Student: Which surface does this antibody Fv cover on its target, a bacterial two-component transcriptional regulator of the winged helix family?

The target sequence is MVDAGDLVIDLGAATVTRAGERVHLTPREWGVLQMLVAHRGRLVTQRQLLQTVWGPAYTEETQYLRVYMGQLRRKLETDPAHPRHLITEAGRGYRFEVPAAGERPSEDR

The starting heavy and light chains are VH: EVQLVESGGGLVQPGGSLRLSCAASGYTFGEYDIHWVRQAPGKGLEWIGGIDLVIDAEIFSPKFKGRFTISADTSKNTAYLQMNSLRAEDTAVYYCARYIPTRQFDYWGQGTLVTVSS VL: DIQMTQSPSSLSASVGDRVTITCRASSSSVGNYVHWYQQKPGKAPKLLIYSVSNLQSGVPSRFSGSRSGTDFTLTISSLQPEDFATYYCQQGYSGATFGQGTKVEIK

This is the structural model for those sequences.
């Protein structure tokens, strides 16, 4: 169970709630999200995500990730254009952020 | 109830083309990949490829890349296998199957027979 | 290319027998992405076991799966009349590769 404030992710039950409401994810959306949440606070590279979610032959299809991240942000972020949890690390990959209490994540993140 | 129904099989001459259909029902069609698996008479199962319906992107077994294409029409809940330049060794029952990203095929259609013969 | 080699190719057994089918992966990279299917003559394959040992919904508990290194095993603890079929393993790590099948016949 990962409590990110407005998001609560249960990896064991494969469920996510936003502000107390269950959010439906497709199987592949869930595959992307659970990978990021399992490594929360750390970079998951584009290659790691592609190979885990699609398979080892997928190394350069970064447009797939962009589509799925957009879908996840529309479902899970208050403002998809300014995500607080589903963070792009430009040119490298993505990270799931659990903000500390307060307005900004700590430097130790 | 999840159902997949293939159609479009039949007799075709070598060098010919055929398009198979896979009509899906009982679940949200666009959320799952559809894959194609074939079985030559008296033989085992051979994976052909599939399509991710969210991104409209194919993946193929290297053996089939170039001769076959996979597409879908989400308004009809139907996936297609376009087969070109058919050969006698393409004679098989063709199944469509629903793919789970955990890498198994959880529901299958009944199959449609394609016979490539002069 | 990951190959899945099943043994035996066929076997004869009686109702009530314990049946064991083995599938060897050519690479340990397959991890737990190994699944088992049952196919009866003239019918489509049916998923029995996914990710080594998890029973698909509606599959009887007499079916079980296990792994030792690159060897994967399907076991039927007490064979029933409806279990006479061909069984396939499948790796899902890289694309999909099926074993050649094991036909279980009535003795």
């Amino acid at each position: 169970m990962v409590d990110a404030g407005d998001l609560v992710i249960d990896l064991g039950a494969a469920t996510v709630t936003r502000a107390g409401e269950r959010v439906h994810l497709t199987p592949r959306e869930w595959g992307v999200l659970q990978m990021l949440v399992a490594h929360r606070g750390r970079l998951v590279t584009q290659r790691q995500l592609l190979q885990t979610v699609w398979g080892p032959a997928y190394t350069e299809e970064t447009q797939y990730l962009r589509v799925y991240m957009g879908q996840l942000r529309r479902k899970l972020e208050t403002d998809p254009a300014h995500p607080r949890h589903l963070i792009t690390e430009a040119g490298r990959g993505y990270r799931f952020e659990v903000p500390a209490a307060g307005e900004r994540p700590s430097e130790d993140r | 109830e999840v159902q997949l129904v293939e159609s479009g099989g039949g007799l075709v001459q070598p060098g010919g083309s055929l398009r198979l259909s896979c009509a899906a029902s009982g679940y949200t069609f666009g959320e799952y990949d559809i894959h194609w698996v074939r079985q030559a008479p008296g033989k085992g199962l051979e994976w052909i490829g599939g399509i991710d319906l969210v991104i409209d992107a194919e993946i193929f077994s290297p053996k089939f890349k170039g001769r076959f294409t996979i597409s879908a029409d989400t308004s009809k809940n139907t996936a297609y296998l376009q087969m070109n330049s058919l050969r006698a060794e393409d004679t098989a029952v063709y199944y469509c199957a629903r793919y789970i990203p955990t890498r198994q095929f959880d529901y299958w259609g009944q199959g449609t027979l394609v016979t490539v013969s002069s | 290319d990951i190959q899945m080699t099943q043994s035996p190719s066929s076997l004869s057994a009686s109702v009530g027998d314990r049946v064991t089918i083995t599938c060897r992966a050519s690479s340990s990279s397959v991890g737990n992405y190994v699944h088992w299917y049952q196919q009866k003559p003239g019918k489509a394959p049916k998923l029995l076991i996914y990710s080594v040992s998890n029973l698909q919904s509606g599959v009887p508990s007499r079916f079980s799966g296990s792994r030792s290194g690159t060897d994967f095993t399907l076991t039927i603890s007490s064979l029933q009349p409806e279990d006479f079929a061909t069984y396939y393993c499948q790796q899902g790590y890289s694309g999909a590769t099926f074993g050649q099948g094991t036909k279980v016949e009535i003795k």

Tutor: It covers a patch of helices and adjoining loops. Numbering sequentially along each chain, the heavy chain meets target H24, T26, P27, R28, Q51, T52, W54, Y58, Y64, V67 and Y68, while the light chain rests on target P56. All the structures and binding effects we discuss are model predictions, not experimental findings.

Student: In the first round, do heavy E to T at position 31 and D to V at position 33 improve binding?

Tutor: No, predicted binding is far worse. In CDR-H1, heavy E31 hydrogen-bonds to target H24 and packs against H24 and T26, while heavy D33 forms a salt bridge with target R28. The variant has no reliable pose. Losing either acid could be responsible, and we keep the starting design.

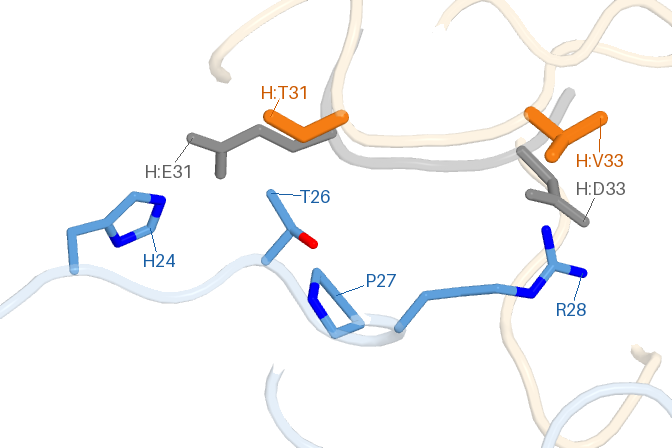
Heavy E to T at position 31 and D to V at position 33 near target H24, T26 and R28, with old side chains gray, new ones orange and target residues blue. Here and below, any dashes link polar atoms that lie close in one sampled model; the text goes by what most predictions agree on, which may be fewer bonds.

Student: Would heavy I to E at position 55 beat the start?

Tutor: Probably not; it would fall far short. Heavy I55, in CDR-H2, lies against target Y64, V67 and Y68. With glutamate, no convincing complex emerges, plausibly because a charge is costly to bury on that hydrophobic patch.

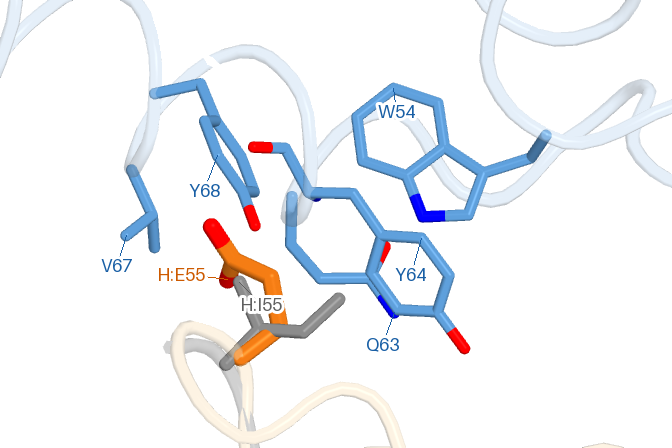
Heavy I to E at position 55, laid onto the earlier pose, near target Y64, V67 and Y68.

Student: What follows from heavy T to F at position 102 with light S to N at position 94?

Tutor: Much stronger engagement is predicted, and this becomes the working design. Heavy T102, in CDR-H3, has no steady contact, whereas phenylalanine packs against target G31, Q34, M35 and T52. Light 94, in CDR-L3, touches target P56 either way, though light Y93 loses that contact. Heavy E58 and F60 gain backbone hydrogen bonds to target Y58, and heavy I59 reaches target W54. Filling unused surface with a ring is an appealing explanation, but neither replacement is tested alone.

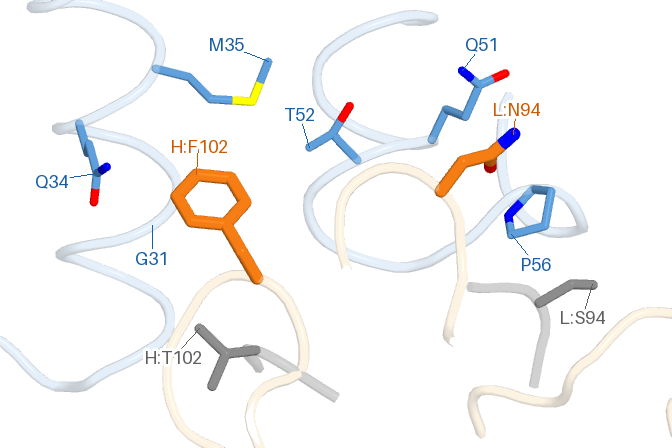
Heavy T to F at position 102 and light S to N at position 94, with target G31, Q34, M35, T52 and P56.

Student: Is heavy F to Y at position 102 with R to I at position 103 an improvement?

Tutor: No, a large predicted regression. The ring leaves its site for target W30. Heavy R103 packs on target W54 and hydrogen-bonds to the backbone of T52, V53 and W54; isoleucine cannot donate such bonds from its side chain and finds no lasting contact. Heavy K65 also loses its bond to the backbone of target A57.

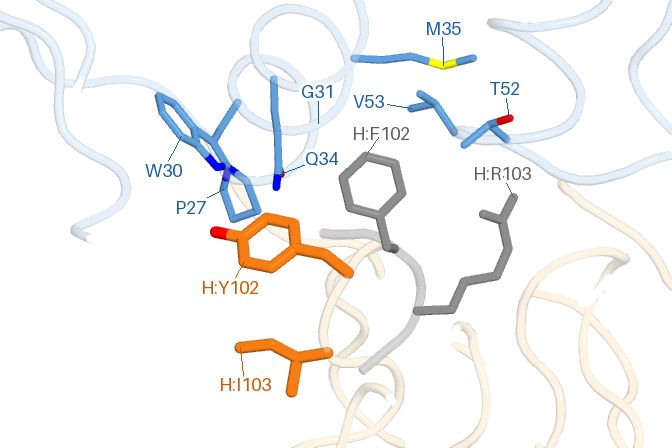
Heavy F to Y at position 102 and R to I at position 103, with target W30, Q34, T52 and V53.

Student: Is heavy R to W at position 103 predicted to strengthen or weaken binding?

Tutor: To strengthen it, so tryptophan joins the working design. Of arginine's backbone bonds it keeps only the one to target T52, but it packs on G55 as well as W54. Light Y93 trades packing on target T52 for a hydrogen bond to Q48. The indole probably suits this loop by combining a donor with a broad, flat face.

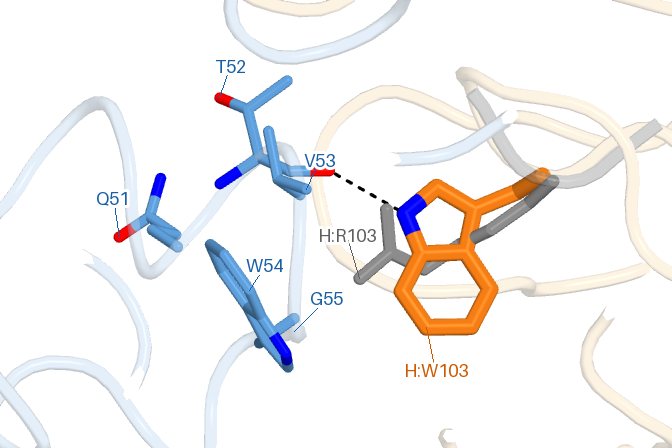
Heavy R to W at position 103, with target T52, V53, W54 and G55.

Student: Will heavy D to V at position 52 with F to S at position 102 bind worse?

Tutor: Yes, far worse in the prediction, with no dependable pose. Heavy D52, in CDR-H2, makes a salt bridge to target R28 and hydrogen bonds to W54 and Y68. Valine offers neither, and serine removes the ring from heavy 102, so both may contribute.

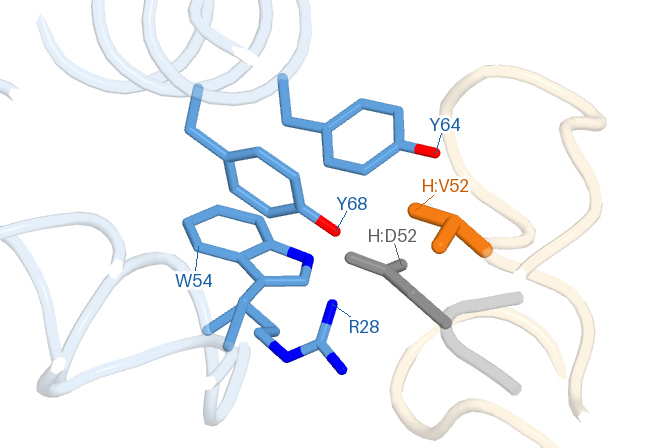
Heavy D to V at position 52, with target R28, W54 and Y68.

Student: Do heavy D to L at position 52 and A to V at position 57 help?

Tutor: No, computed binding drops sharply, and the placement is uncertain. Leucine cannot reproduce the aspartate's polar network around target R28. Valine also adds bulk where heavy A57 meets target Y64, so the cause remains ambiguous.

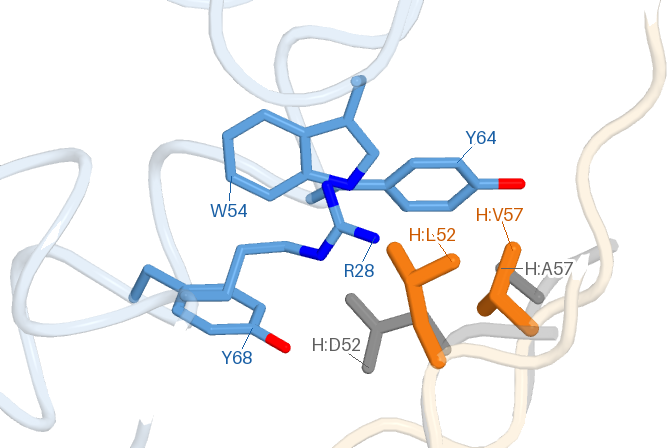
Heavy D to L at position 52 and A to V at position 57, with target R28, W54, Y64 and Y68.

Student: Would heavy F to Y at position 102, on its own, beat the working design?

Tutor: Probably not; they are predicted to be even, and phenylalanine stays. Tyrosine still packs against target G31, Q34 and T52, loses packing on M35, and hydrogen-bonds to the backbone of G31 and M35. Those bonds may just repay the cost of burying a hydroxyl. This tolerance suggests isoleucine at heavy 103 is the main trouble in the earlier pairing.

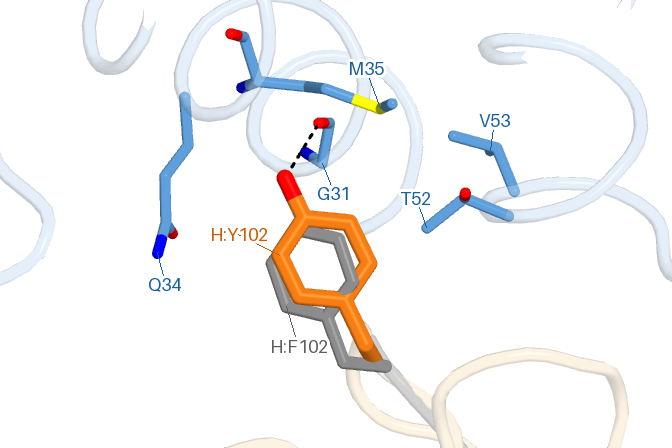
Heavy F to Y at position 102, with target G31, Q34, M35 and T52.

Student: What do you expect from heavy E to D at position 31, P to D at position 101 and F to H at position 102?

Tutor: Probably much weaker engagement. Heavy D31 keeps the bond to target H24 but no longer packs against it. Heavy 101 shifts from target P27 and G31 to W30, and histidine holds only target Q34, by packing and a hydrogen bond. Heavy I55 and Y99 gain contacts with target W54 and R28 respectively, but these apparently cannot offset the lost packing.

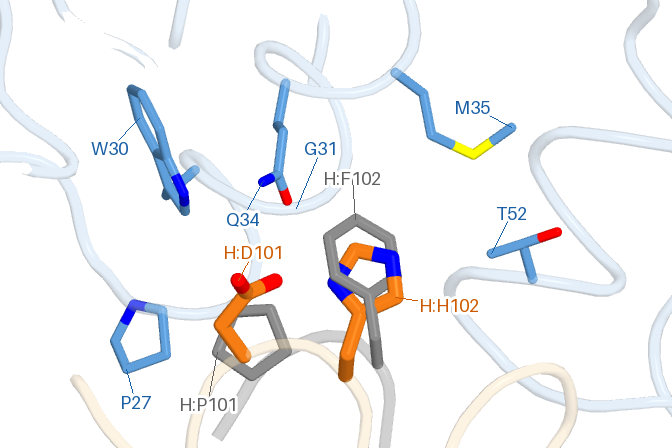
Heavy P to D at position 101 and F to H at position 102, with target P27, W30, G31 and Q34.

Student: Does heavy I to L at position 55 represent an improvement?

Tutor: No, predicted binding is neither better nor worse, so isoleucine stays. Leucine covers target Y64, V67 and Y68 and adds W54. The patch seems content with either hydrophobic shape, and an extra contact need not bring a gain.

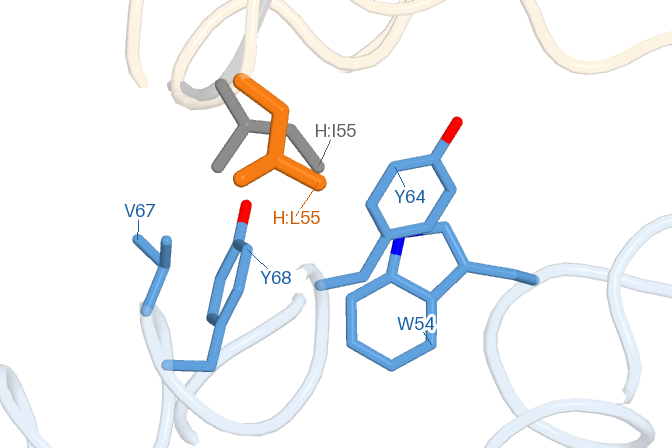
Heavy I to L at position 55, with target W54, Y64, V67 and Y68.

Student: Which way does binding move with heavy W to I at position 103 and light N to S at position 94?

Tutor: It is predicted to weaken greatly. Isoleucine loses tryptophan's hold on target T52, W54 and G55, and heavy F102 slips off target G31. Light S94 only grazes target Q51 and P56, where asparagine packs. Isoleucine's repeated lack of contact makes it the likelier cause, though it is not isolated.

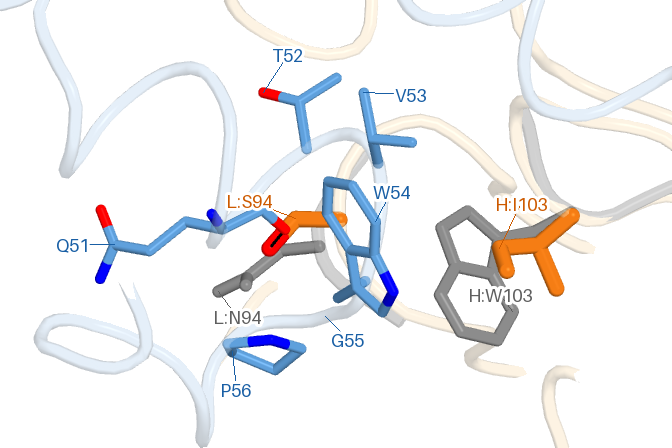
Heavy W to I at position 103 and light N to S at position 94, with target Q51, T52, W54, G55 and P56.

Student: Will heavy P to I at position 101 and F to G at position 102, with light Y to L at position 93, bind worse?

Tutor: Yes, much worse by prediction. Heavy 101 moves from target P27 and G31 to W30, and glycine vacates the ring's site. Light L93 loses the bond to target Q48 and merely brushes T52. Light N94 leaves target P56, although heavy Y99 gains target P27. Exchanging proline and adding glycine may also loosen CDR-H3.

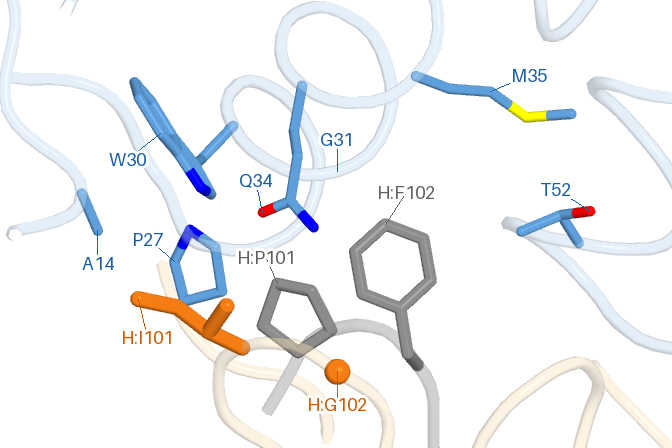
Heavy P to I at position 101 and F to G at position 102, with target P27, W30, G31, Q34 and M35.

Student: Do heavy D to Y at position 52 and Y to F at position 99, with light Y to G at position 33, improve binding?

Tutor: No, predicted binding falls steeply, without a trustworthy pose. Heavy Y99 only skims target R28 and V53, and light Y33 skims target Q34. That makes the lost salt bridge from heavy D52 to target R28 the leading suspect, though the tyrosines could support their loops.

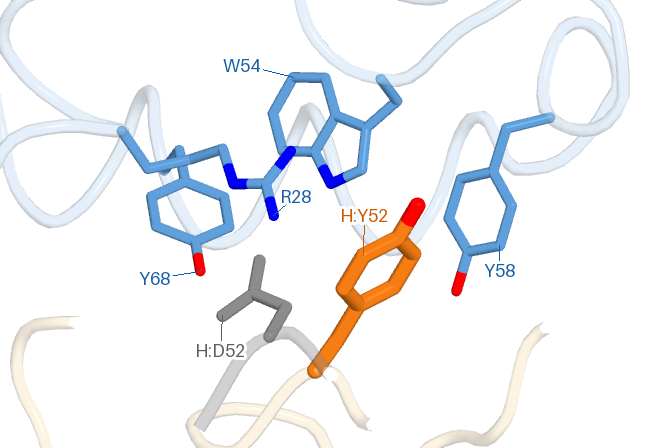
Heavy D to Y at position 52, with target R28, W54 and Y68.

Student: Would heavy I to Y at position 59 beat the working design?

Tutor: Probably not; it would fall short. Tyrosine keeps the packing on target W54 and Y58 and adds a hydrogen bond to R28, while heavy I55 gains target W54. However, heavy D52 stops packing on target R28, and heavy E58 loses its backbone bond to target Y58. The larger ring may disturb its neighbours.

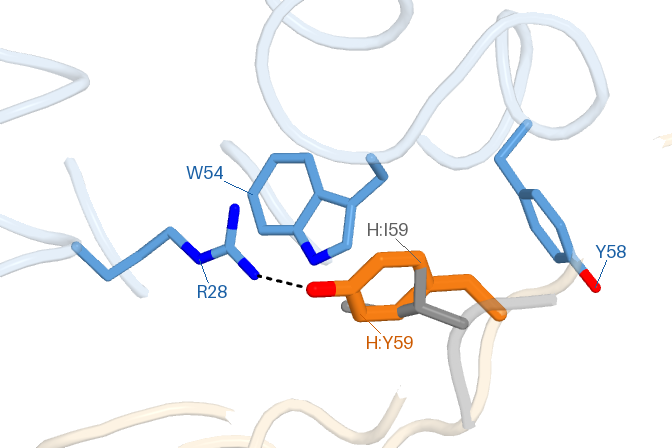
Heavy I to Y at position 59, with target R28, W54 and Y58.

Student: What happens with heavy Y to F at position 32 and I to L at position 55?

Tutor: Probably no change in engagement, so we keep the working design. Either ring at heavy 32 rests on target P27, suggesting the hydroxyl is dispensable. Leucine again adds target W54 to Y64, V67 and Y68.

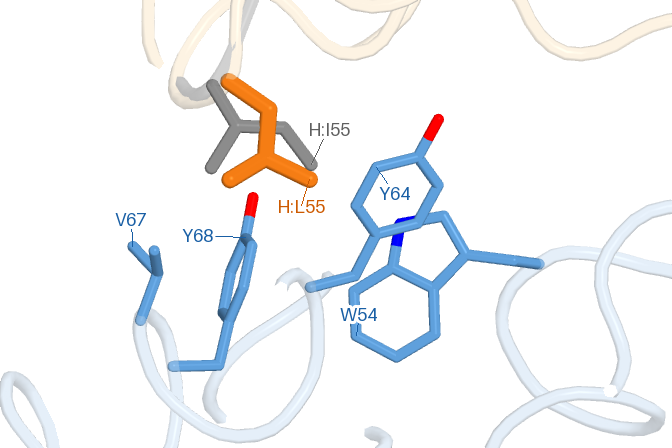
Heavy I to L at position 55, with target W54, Y64, V67 and Y68.

Student: Is heavy I to P at position 55 with Y to F at position 99 an improvement?

Tutor: No, a severe predicted regression, with no well-defined complex. Proline may distort CDR-H2 and cover target Y64, V67 and Y68 poorly. Heavy Y99 has only glancing contacts, but its replacement cannot be cleared.

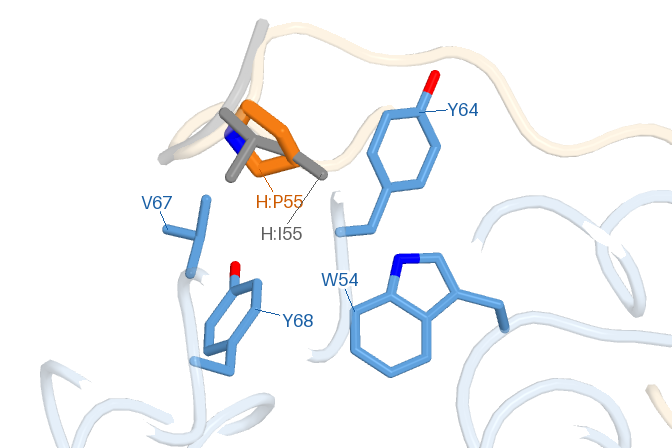
Heavy I to P at position 55, with target Y64, V67 and Y68.

Student: Do heavy I to V at position 34 and I to S at position 100, with light N to S at position 94, strengthen or weaken binding?

Tutor: They are predicted to strengthen it, and all three enter the working design. Heavy 34 makes no steady contact either way, and heavy 100 goes from none to brushing target P27. Light S94 leaves target P56 but hydrogen-bonds to Q51. Heavy Y99 now packs on target P27 and R28, and light Y93 gains a backbone bond to target T52, while heavy P101 leaves target G31. The smaller side chains may let the loops settle differently, but no single replacement can take the credit.

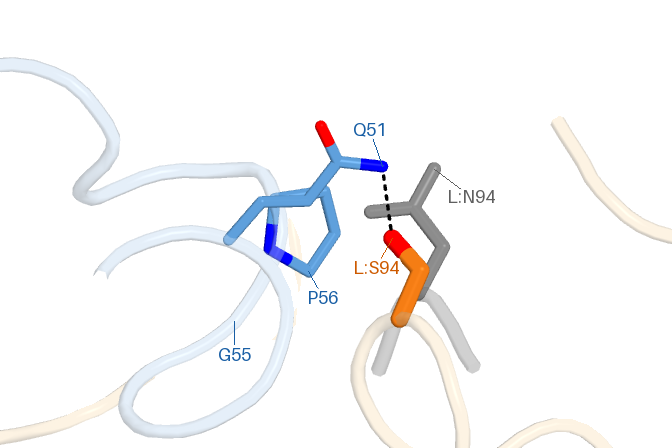
Light N to S at position 94, with target Q51 and P56.

Student: Will heavy I to F at position 59, Y to M at position 99 and F to D at position 102 bind worse?

Tutor: Yes, far worse in the model. Methionine scarcely reaches target P27 and R28, and aspartate swaps the ring's packing for a hydrogen bond to target Q34. Heavy F59 adds target R28, and heavy W103 adds target V53. Yet, as with tyrosine at heavy 59, heavy D52 loses packing on target R28 and heavy E58 loses its bond to target Y58. All three replacements may contribute.

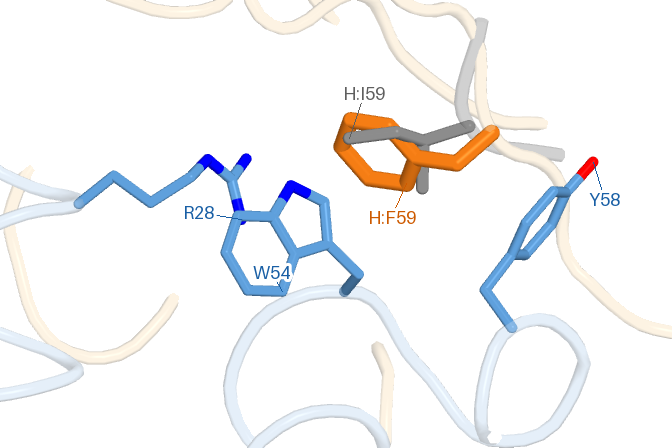
Heavy I to F at position 59, with target R28, W54 and Y58.

Student: Which design comes out best overall?

Tutor: The one with heavy V34, S100, F102 and W103, and light 94 back at serine. It has a confidently modelled interface and is predicted to bind far better than the start.

Its sequences are VH: EVQLVESGGGLVQPGGSLRLSCAASGYTFGEYDVHWVRQAPGKGLEWIGGIDLVIDAEIFSPKFKGRFTISADTSKNTAYLQMNSLRAEDTAVYYCARYSPFWQFDYWGQGTLVTVSS VL: DIQMTQSPSSLSASVGDRVTITCRASSSSVGNYVHWYQQKPGKAPKLLIYSVSNLQSGVPSRFSGSRSGTDFTLTISSLQPEDFATYYCQQGYSGATFGQGTKVEIK

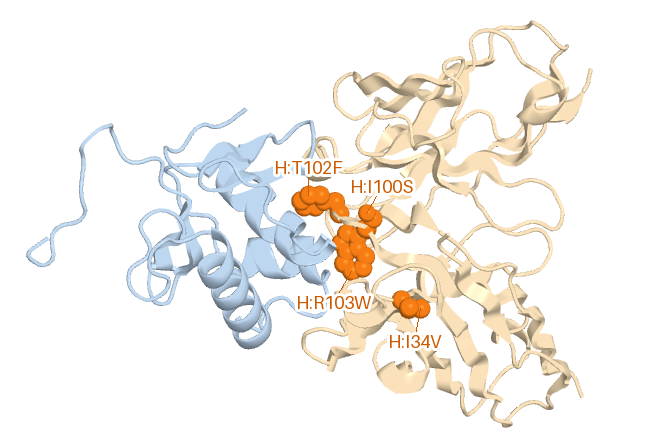
The whole final complex, with the target pale blue, the binder pale orange and side chains that differ from the start as orange spheres.

Student: So what does this target want from a binder?

Tutor: The predictions favor acids at heavy 33 and 52 beside target R28, although those are only ever replaced alongside other residues. They favor isoleucine or leucine at heavy 55 against target Y64, V67 and Y68, and isoleucine over a ring at heavy 59. Heavy 102 suits phenylalanine or tyrosine against target G31, Q34, M35 and T52, while heavy 103 does best with tryptophan, bonding to the backbone of T52 and covering W54 and G55. Heavy Y99 and P101 by target P27, and light Y93 and S94 by target Q48 and Q51, complete the interface.

The predictions argue against glutamate at heavy 55 and tyrosine at heavy 59. With less certainty, since other replacements accompany them, they also disfavor removing the acids, proline at heavy 55, small or charged residues at heavy 102, and isoleucine at heavy 103.